# Nanobody substitutions against a DUF4142 domain-containing protein

The target was a DUF4142 domain-containing protein from Bacteroidales, possibly a single domain of it.

Target sequence: MKKLLLSLLTVSLILTSCGGTSPVKFNDTIVEANETISHVSDSYTETLSAAIASGSYESIAAATDSALVKIDAELDIVKALEAPKGAEEFKNAALKTYQDLRAIVEAGRKFTTLTEESSDEEFDKISDEYDAKMDAYNASFEQLVNTQKAYAKGAGYELK

Starting nanobody, numbered sequentially along the chain: QVQLVESGGGLVQAGGSLRLSCAASRRTSIFQTMAWFRQAPGKEREFVAKIESDGDSTTYGDSVKGRFTISRDKGKNTVYLQMDSLKPEDTAVYYCAATFAFLDSVPESKFYYWGQGTQVTVSS

This is the structural model for those sequences.
């Protein structure tokens, strides 16, 4: 997983936020959610990689269900957050990123439809869909990092 | 089945250069991580370099940093290793490895695809 989302480890001694709630608490909640999401994506993509390499997909159904539960829990946490002033794009980018990981996991489930009788074309079709979802996730994650930087700059924080 | 195929190995004198290539044998999903490992006679296999699918995120083993360059076209399943300032201790079989998983580290057990290796021999 690209782990570019930084915690606010260095906080300016002077907060410049006006009229806002706790910007550090908001950022830290999203960073914690992103760490959970990163562990889920690492575990799932490792399981899928082993399955594709072996041609044996039994573990994918259970791994998919477990990943979805964890992703949906983090989506609920972030949805419930009240975005402080200037943080709406940062919150929305986190939601989009986690939704795109959800789409990767659902695309990965489709490998379980393959059998020894499945054609290379059937495998390629599932692989192409998976790659498309991976591309969307990578783009969303890059945007998430950018919106965190913009939020931190506008709120007077330093990212580490 | 997808196989990784290395090429570009050979015999070279110390101080020389070689460029290794590795590609998947057929179309498959884009590997998130591609890497090079090497194994010298009588030694454990060691990490050389890795590159992510973005084509820019690289990591090198300490023994090759500054002399070797891994490269990859963004979103492609072909990886290269430019080896400059070669030393006799670089003599080894070089293996290409790949995975669809995202990796923070380079444990061998996380790479599920391996080539058969290409011999690099550096003479004095």

All structures and binding outcomes described here are computed predictions, with no affinity measurements behind them.

Design 1. The substitution Y112H, in CDR3 of the starting nanobody, was predicted to improve binding greatly. Tyr112 had rested against target residues Glu46, Ser49 and Ala50 and formed a hydrogen bond with Glu46. Histidine touched the same residues but bonded to Ser49 instead. Its shorter ring may have placed a polar atom more comfortably against this helix. This became the working design.

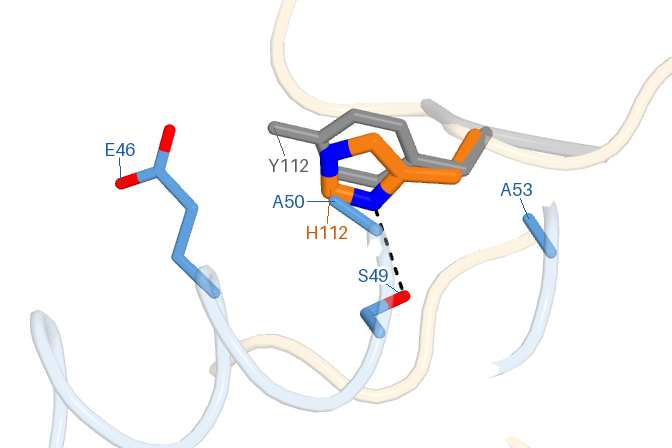
Y112H beside target residues Glu46, Ser49, Ala50 and Ala53, with the old side chain in gray, the new one in orange and the target's residues in blue. In every panel, a dashed line is a polar contact in that particular model; the text follows the consensus of the predictions, so the two can differ.

Design 2. S57I, in CDR2, was predicted to impair binding severely and was dropped. Ser57 had made no lasting contact with the target, and with isoleucine the nanobody could not be placed reliably. The contacts did not explain the loss, though a branched hydrophobic side chain may have disturbed the loop.

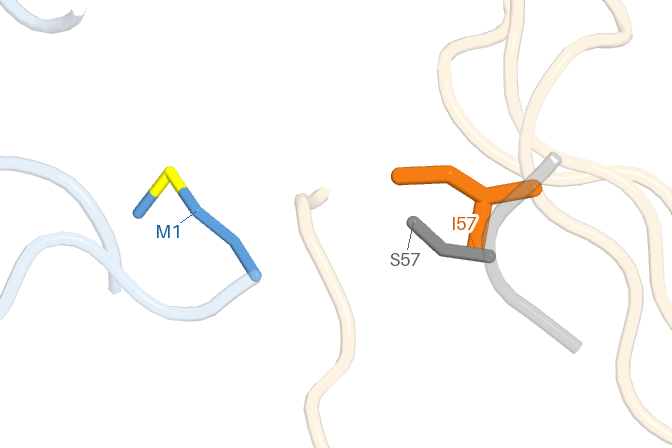
S57I, shown with target residue Met1.

Design 3. With T99R, in CDR3, binding was predicted to diminish sharply. Thr99 had formed a hydrogen bond with the target's Ser49, whereas the arginine variant gave no dependable model of the complex. A long, charged side chain probably could not reproduce the short reach of the threonine hydroxyl. Thr99 stayed.

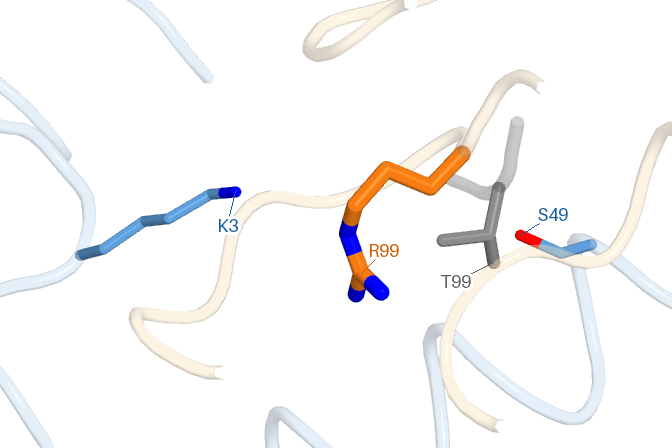
T99R, shown with target residues Lys3 and Ser49.

Design 4. The CDR1 substitution S29R was predicted to impair binding greatly. Ser29 had been hydrogen-bonded to the target's Ser127, and arginine left the binding arrangement uncertain. Although the target's Asp131 lay nearby as a possible partner for a positive charge, the site may have been too tight for so long a side chain. The working design was unchanged.

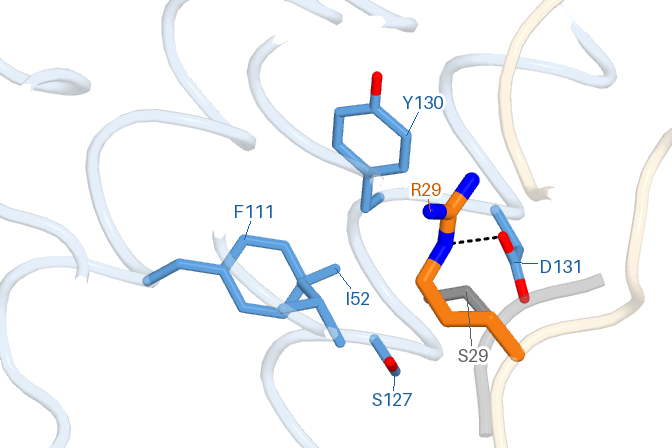
S29R among target residues Ile52, Phe111, Ser127, Tyr130 and Asp131.

Design 5. R26G, also in CDR1, was predicted to diminish binding substantially and was set aside. In the working design, Arg26 formed a salt bridge with the target's Asp120. Glycine removed that side chain, and no trustworthy complex emerged. Both the missing charge and the added backbone flexibility could have contributed.

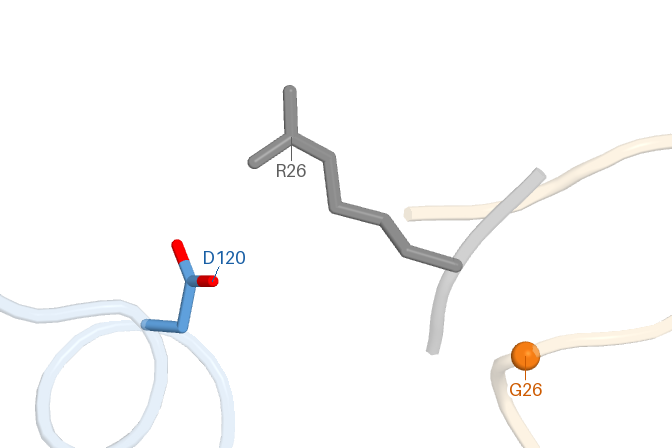
R26G, shown with target residue Asp120.

Design 6. Introducing A101Y into CDR3 was predicted to impair binding heavily. The methyl group of Ala101 had sat against the target's Glu46, while the tyrosine variant had no well-defined position on the target. The loop probably ran too close to the helix to admit an aromatic ring, and alanine was retained.

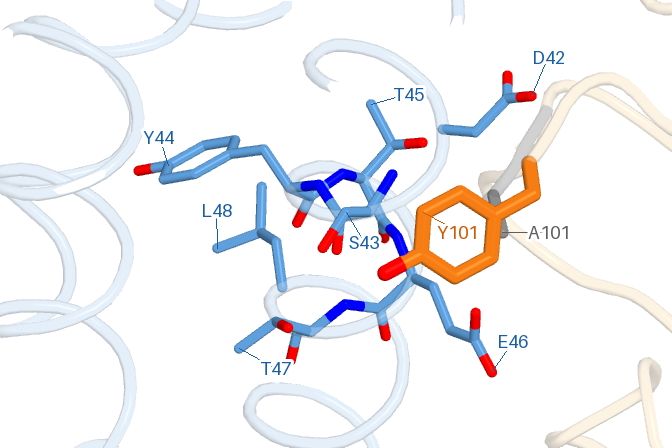
A101Y laid onto the earlier design's pose, beside the target stretch from Asp42 to Leu48.

Design 7. For S29E, in CDR1, the prediction was greatly diminished binding. The change removed the hydroxyl that had bonded to the target's Ser127, and the complex could not be modelled with confidence. Glutamate may have been repelled by the target's Asp131, but since arginine had also fared badly, excess length was the simpler shared explanation. The substitution was discarded.

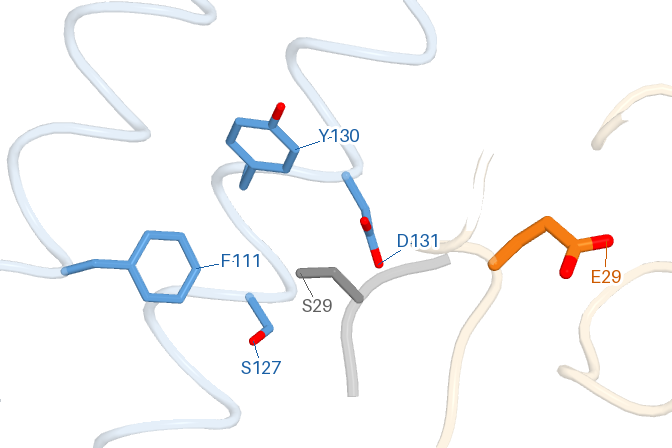
S29E laid onto the earlier design's pose, with target residues Phe111, Ser127, Tyr130 and Asp131.

Design 8. T99F, in CDR3, was predicted to impair binding markedly and was not kept. Phenylalanine had no hydroxyl to continue the hydrogen bond from Thr99 to the target's Ser49, and the model gave no reliable placement. Together with the arginine result, this suggested that the position needed a compact, polar side chain.

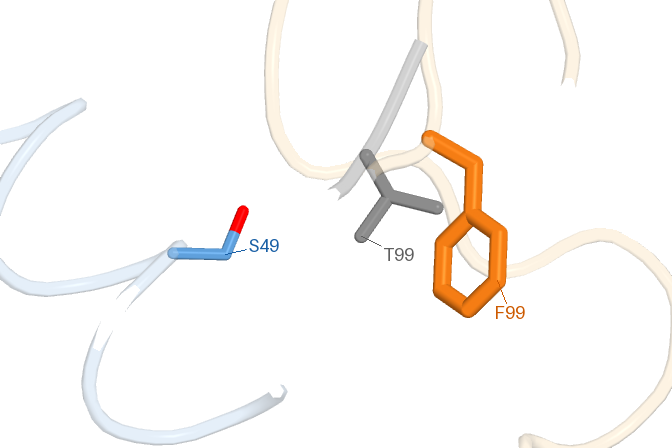
T99F, shown with target residue Ser49.

Design 9. The CDR1 substitution S29T was predicted to boost binding. Threonine preserved the serine's hydrogen bond to the target's Ser127 and also leaned against the target's Tyr130. Its extra methyl group seemed to add a contact without displacing the hydroxyl, something neither arginine nor glutamate could offer. The working design now carried Y112H and S29T.

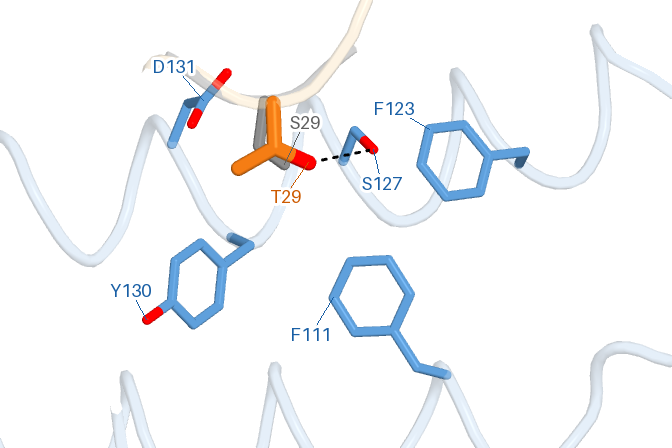
S29T among target residues Phe111, Phe123, Ser127, Tyr130 and Asp131.

Design 10. R27P, in CDR1, was predicted to diminish binding greatly. Arg27 had lain against the target's Asp124 and formed a salt bridge with Asp128, whereas proline only grazed Asp124. In CDR3, Phe102 lost its backbone hydrogen bond and packing with the target's Thr45. New contacts from Phe102 to the target's Lys2 and from Tyr113 to the target's Ile52 did not compensate. The lost charge pairing, perhaps with a stiffened loop, was the likely cause, and Arg27 stayed.

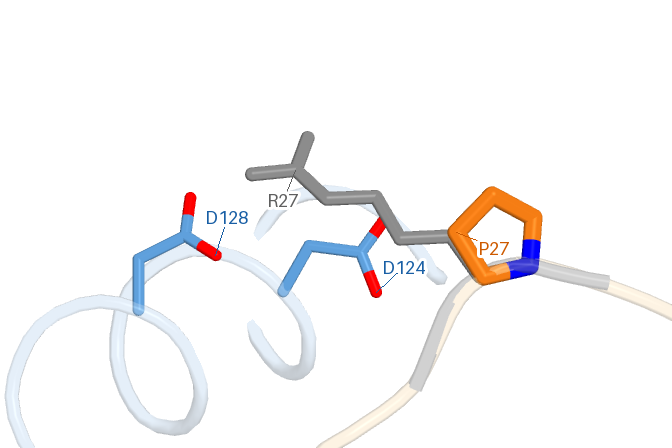
R27P, shown with target residues Asp124 and Asp128.

Design 11. D54E, in CDR2, was predicted to leave binding about the same. Asp54 had touched the target's Lys2. The longer glutamate instead contacted the target's Asn138 and formed a hydrogen bond with it, but also came close to the target's Glu142. The new bond and the like-charge repulsion may have cancelled out, and the working design kept aspartate.

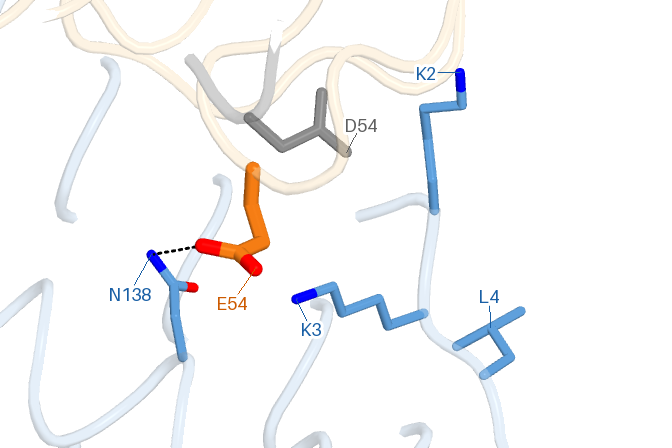
D54E, shown with target residues Lys2, Lys3, Leu4 and Asn138.

Design 12. H112Y, which restored the original CDR3 residue in the presence of Thr29, was predicted to impair binding. His112 had bonded to the target's Ser49 and touched Ser49 and Ala50. Tyrosine still touched both, but also met Glu46 and moved the hydrogen bond there. Elsewhere, the nanobody's Ala101 reached the target's Thr45, Phe102 reached the target's Tyr137, and Tyr113 bonded to the backbone of Ser49. These additions did not make a better design, which suggested that the fit of histidine and its bond to Ser49 mattered more. Histidine was kept.

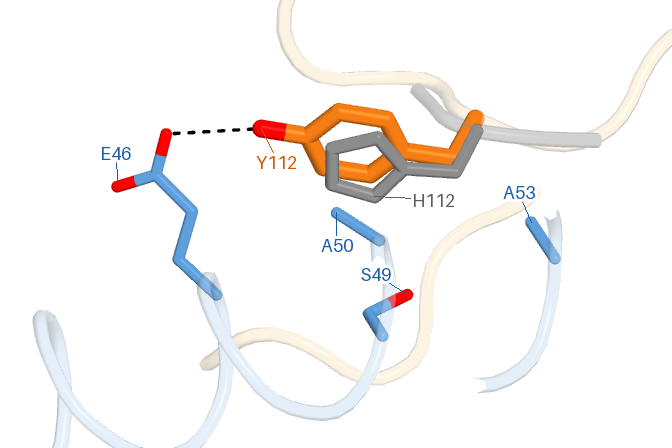
H112Y beside target residues Glu46, Ser49, Ala50 and Ala53.

Design 13. With T28P, in CDR1, binding was predicted to diminish steeply. Thr28 had only brushed the target's Phe123 and Asp131, and proline sat more firmly against Phe123. However, the neighbouring Thr29 left the target's Ser127 and Tyr130 to bond with Asp131, and Gln32 lost touch with the target's Met134. In CDR3, Leu103 and Asp104 picked up contacts with the target's Asp42 and Leu5, respectively. Proline's constrained backbone probably pulled CDR1 out of register, and the substitution was dropped.

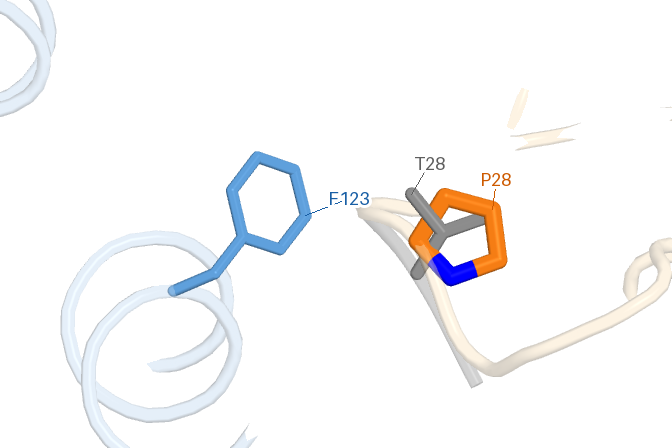
T28P, shown with target residue Phe123.

Design 14. F100L, in CDR3, was predicted to boost binding greatly. Like phenylalanine, leucine nestled against the target's Ser49 and Ile52 while its backbone bonded to Ser49. Elsewhere, the framework residue Gln1 gained a hydrogen bond to the backbone of the target's Ser54, and Phe102 reached the target's Lys2. The unchanged local contacts did not explain so large a gain, although the smaller, more flexible leucine may have let the nanobody settle better. F100L joined Y112H and S29T in the working design.

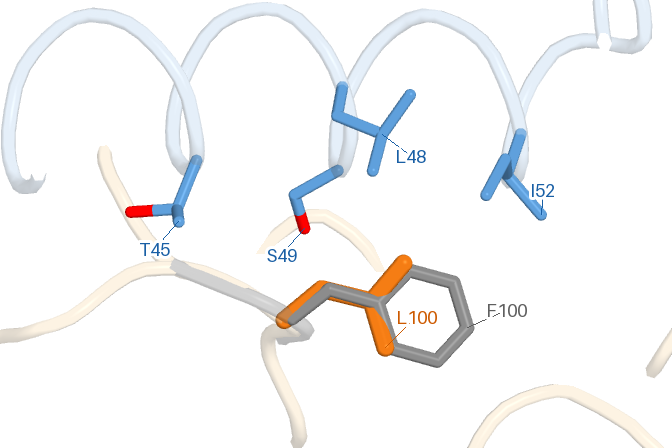
F100L beside target residues Thr45, Leu48, Ser49 and Ile52.

Design 15. The CDR3 substitution H112I was predicted to impair binding severely. His112 had covered the target's Glu46, Ser49 and Ala50 and bonded to Ser49, but isoleucine gave no credible model of the complex. Histidine and tyrosine both offered a flat ring able to form a hydrogen bond, so the site probably needed that shape, that polarity or both. His112 remained.

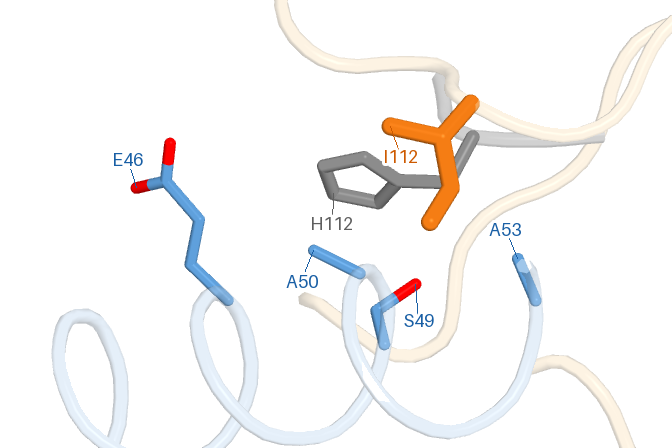
H112I laid onto the earlier design's pose, with target residues Glu46, Ser49, Ala50 and Ala53.

Design 16. For Q32I, in CDR1, binding was predicted to stay essentially unchanged. Glutamine and isoleucine each rested against the target's Met134. The contact apparently did not depend on the amide, and a more hydrophobic side chain added no clear benefit. The working design kept Gln32.

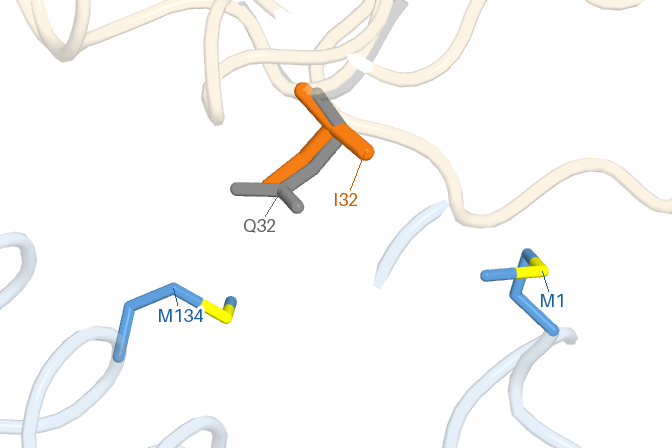
Q32I, shown with target residues Met1 and Met134.

Design 17. R26Y, in CDR1, was predicted to diminish binding. Arg26 at this stage lay against the target's Asp120 and formed a salt bridge with Asp124, whereas tyrosine held no persistent contact. Thr29 also lost its hydrogen bond to the target's Ser127, though it still touched that residue, and parted from the target's Tyr130. The loss was milder than glycine's had been, but both results pointed to a need for positive charge beside these aspartates. Arg26 was retained.

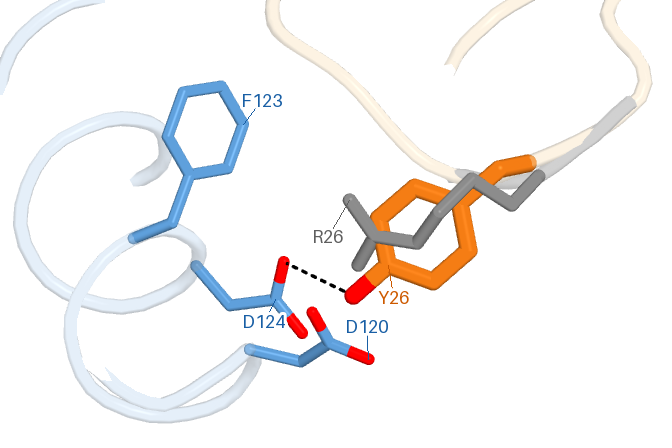
R26Y, shown with target residues Asp120, Phe123 and Asp124.

The best design overall was design 14, carrying S29T, F100L and Y112H. It was predicted to improve binding greatly over the starting nanobody, and its interface was modelled with confidence.

Final sequence: QVQLVESGGGLVQAGGSLRLSCAASRRTTIFQTMAWFRQAPGKEREFVAKIESDGDSTTYGDSVKGRFTISRDKGKNTVYLQMDSLKPEDTAVYYCAATLAFLDSVPESKFHYWGQGTQVTVSS

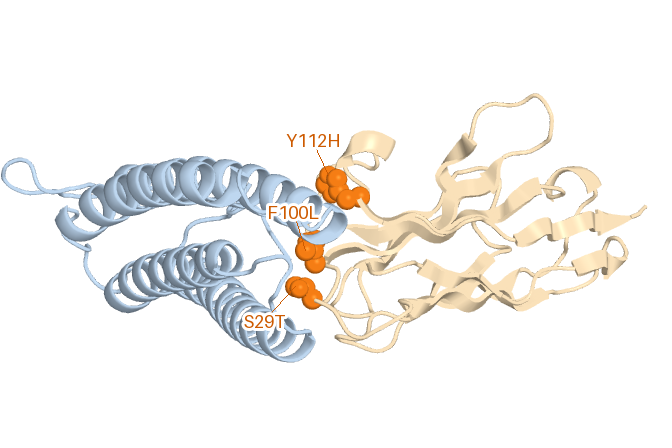
The whole final complex, with the target in pale blue, the nanobody in pale orange and the side chains that differ from the start as orange spheres.

The predictions favored a binder that held two helical stretches of the target. On the stretch from Asp120 to Met134, CDR1 needed positive charge, supplied by Arg26 and Arg27 against the target's Asp120, Asp124 and Asp128. Position 29 called for a small hydroxyl-bearing residue, best threonine, to bond with the target's Ser127 and touch Tyr130. Position 32 accepted either glutamine or isoleucine against the target's Met134.

On the stretch from Ser41 to Ser54, the focus was the target's Ser49, which formed hydrogen bonds with the nanobody's Thr99, His112 and the backbone of Leu100. The predictions favored a compact polar residue at 99, leucine over phenylalanine at 100, a small residue at 101, and histidine over tyrosine at 112. The nanobody's Ile30, Phe102, Lys110 and Tyr113 also contributed contacts, including a salt bridge from Lys110 to the target's Glu46, but were never varied, so their preferences remained open.

The predictions argued against long or bulky side chains at nanobody positions 29, 99 and 101, proline at 27 or 28, isoleucine at 57 or 112, and removal of either CDR1 arginine. They favored modest changes in size that kept the salt bridges to the target's aspartates and the hydrogen bonds to its Ser49 and Ser127.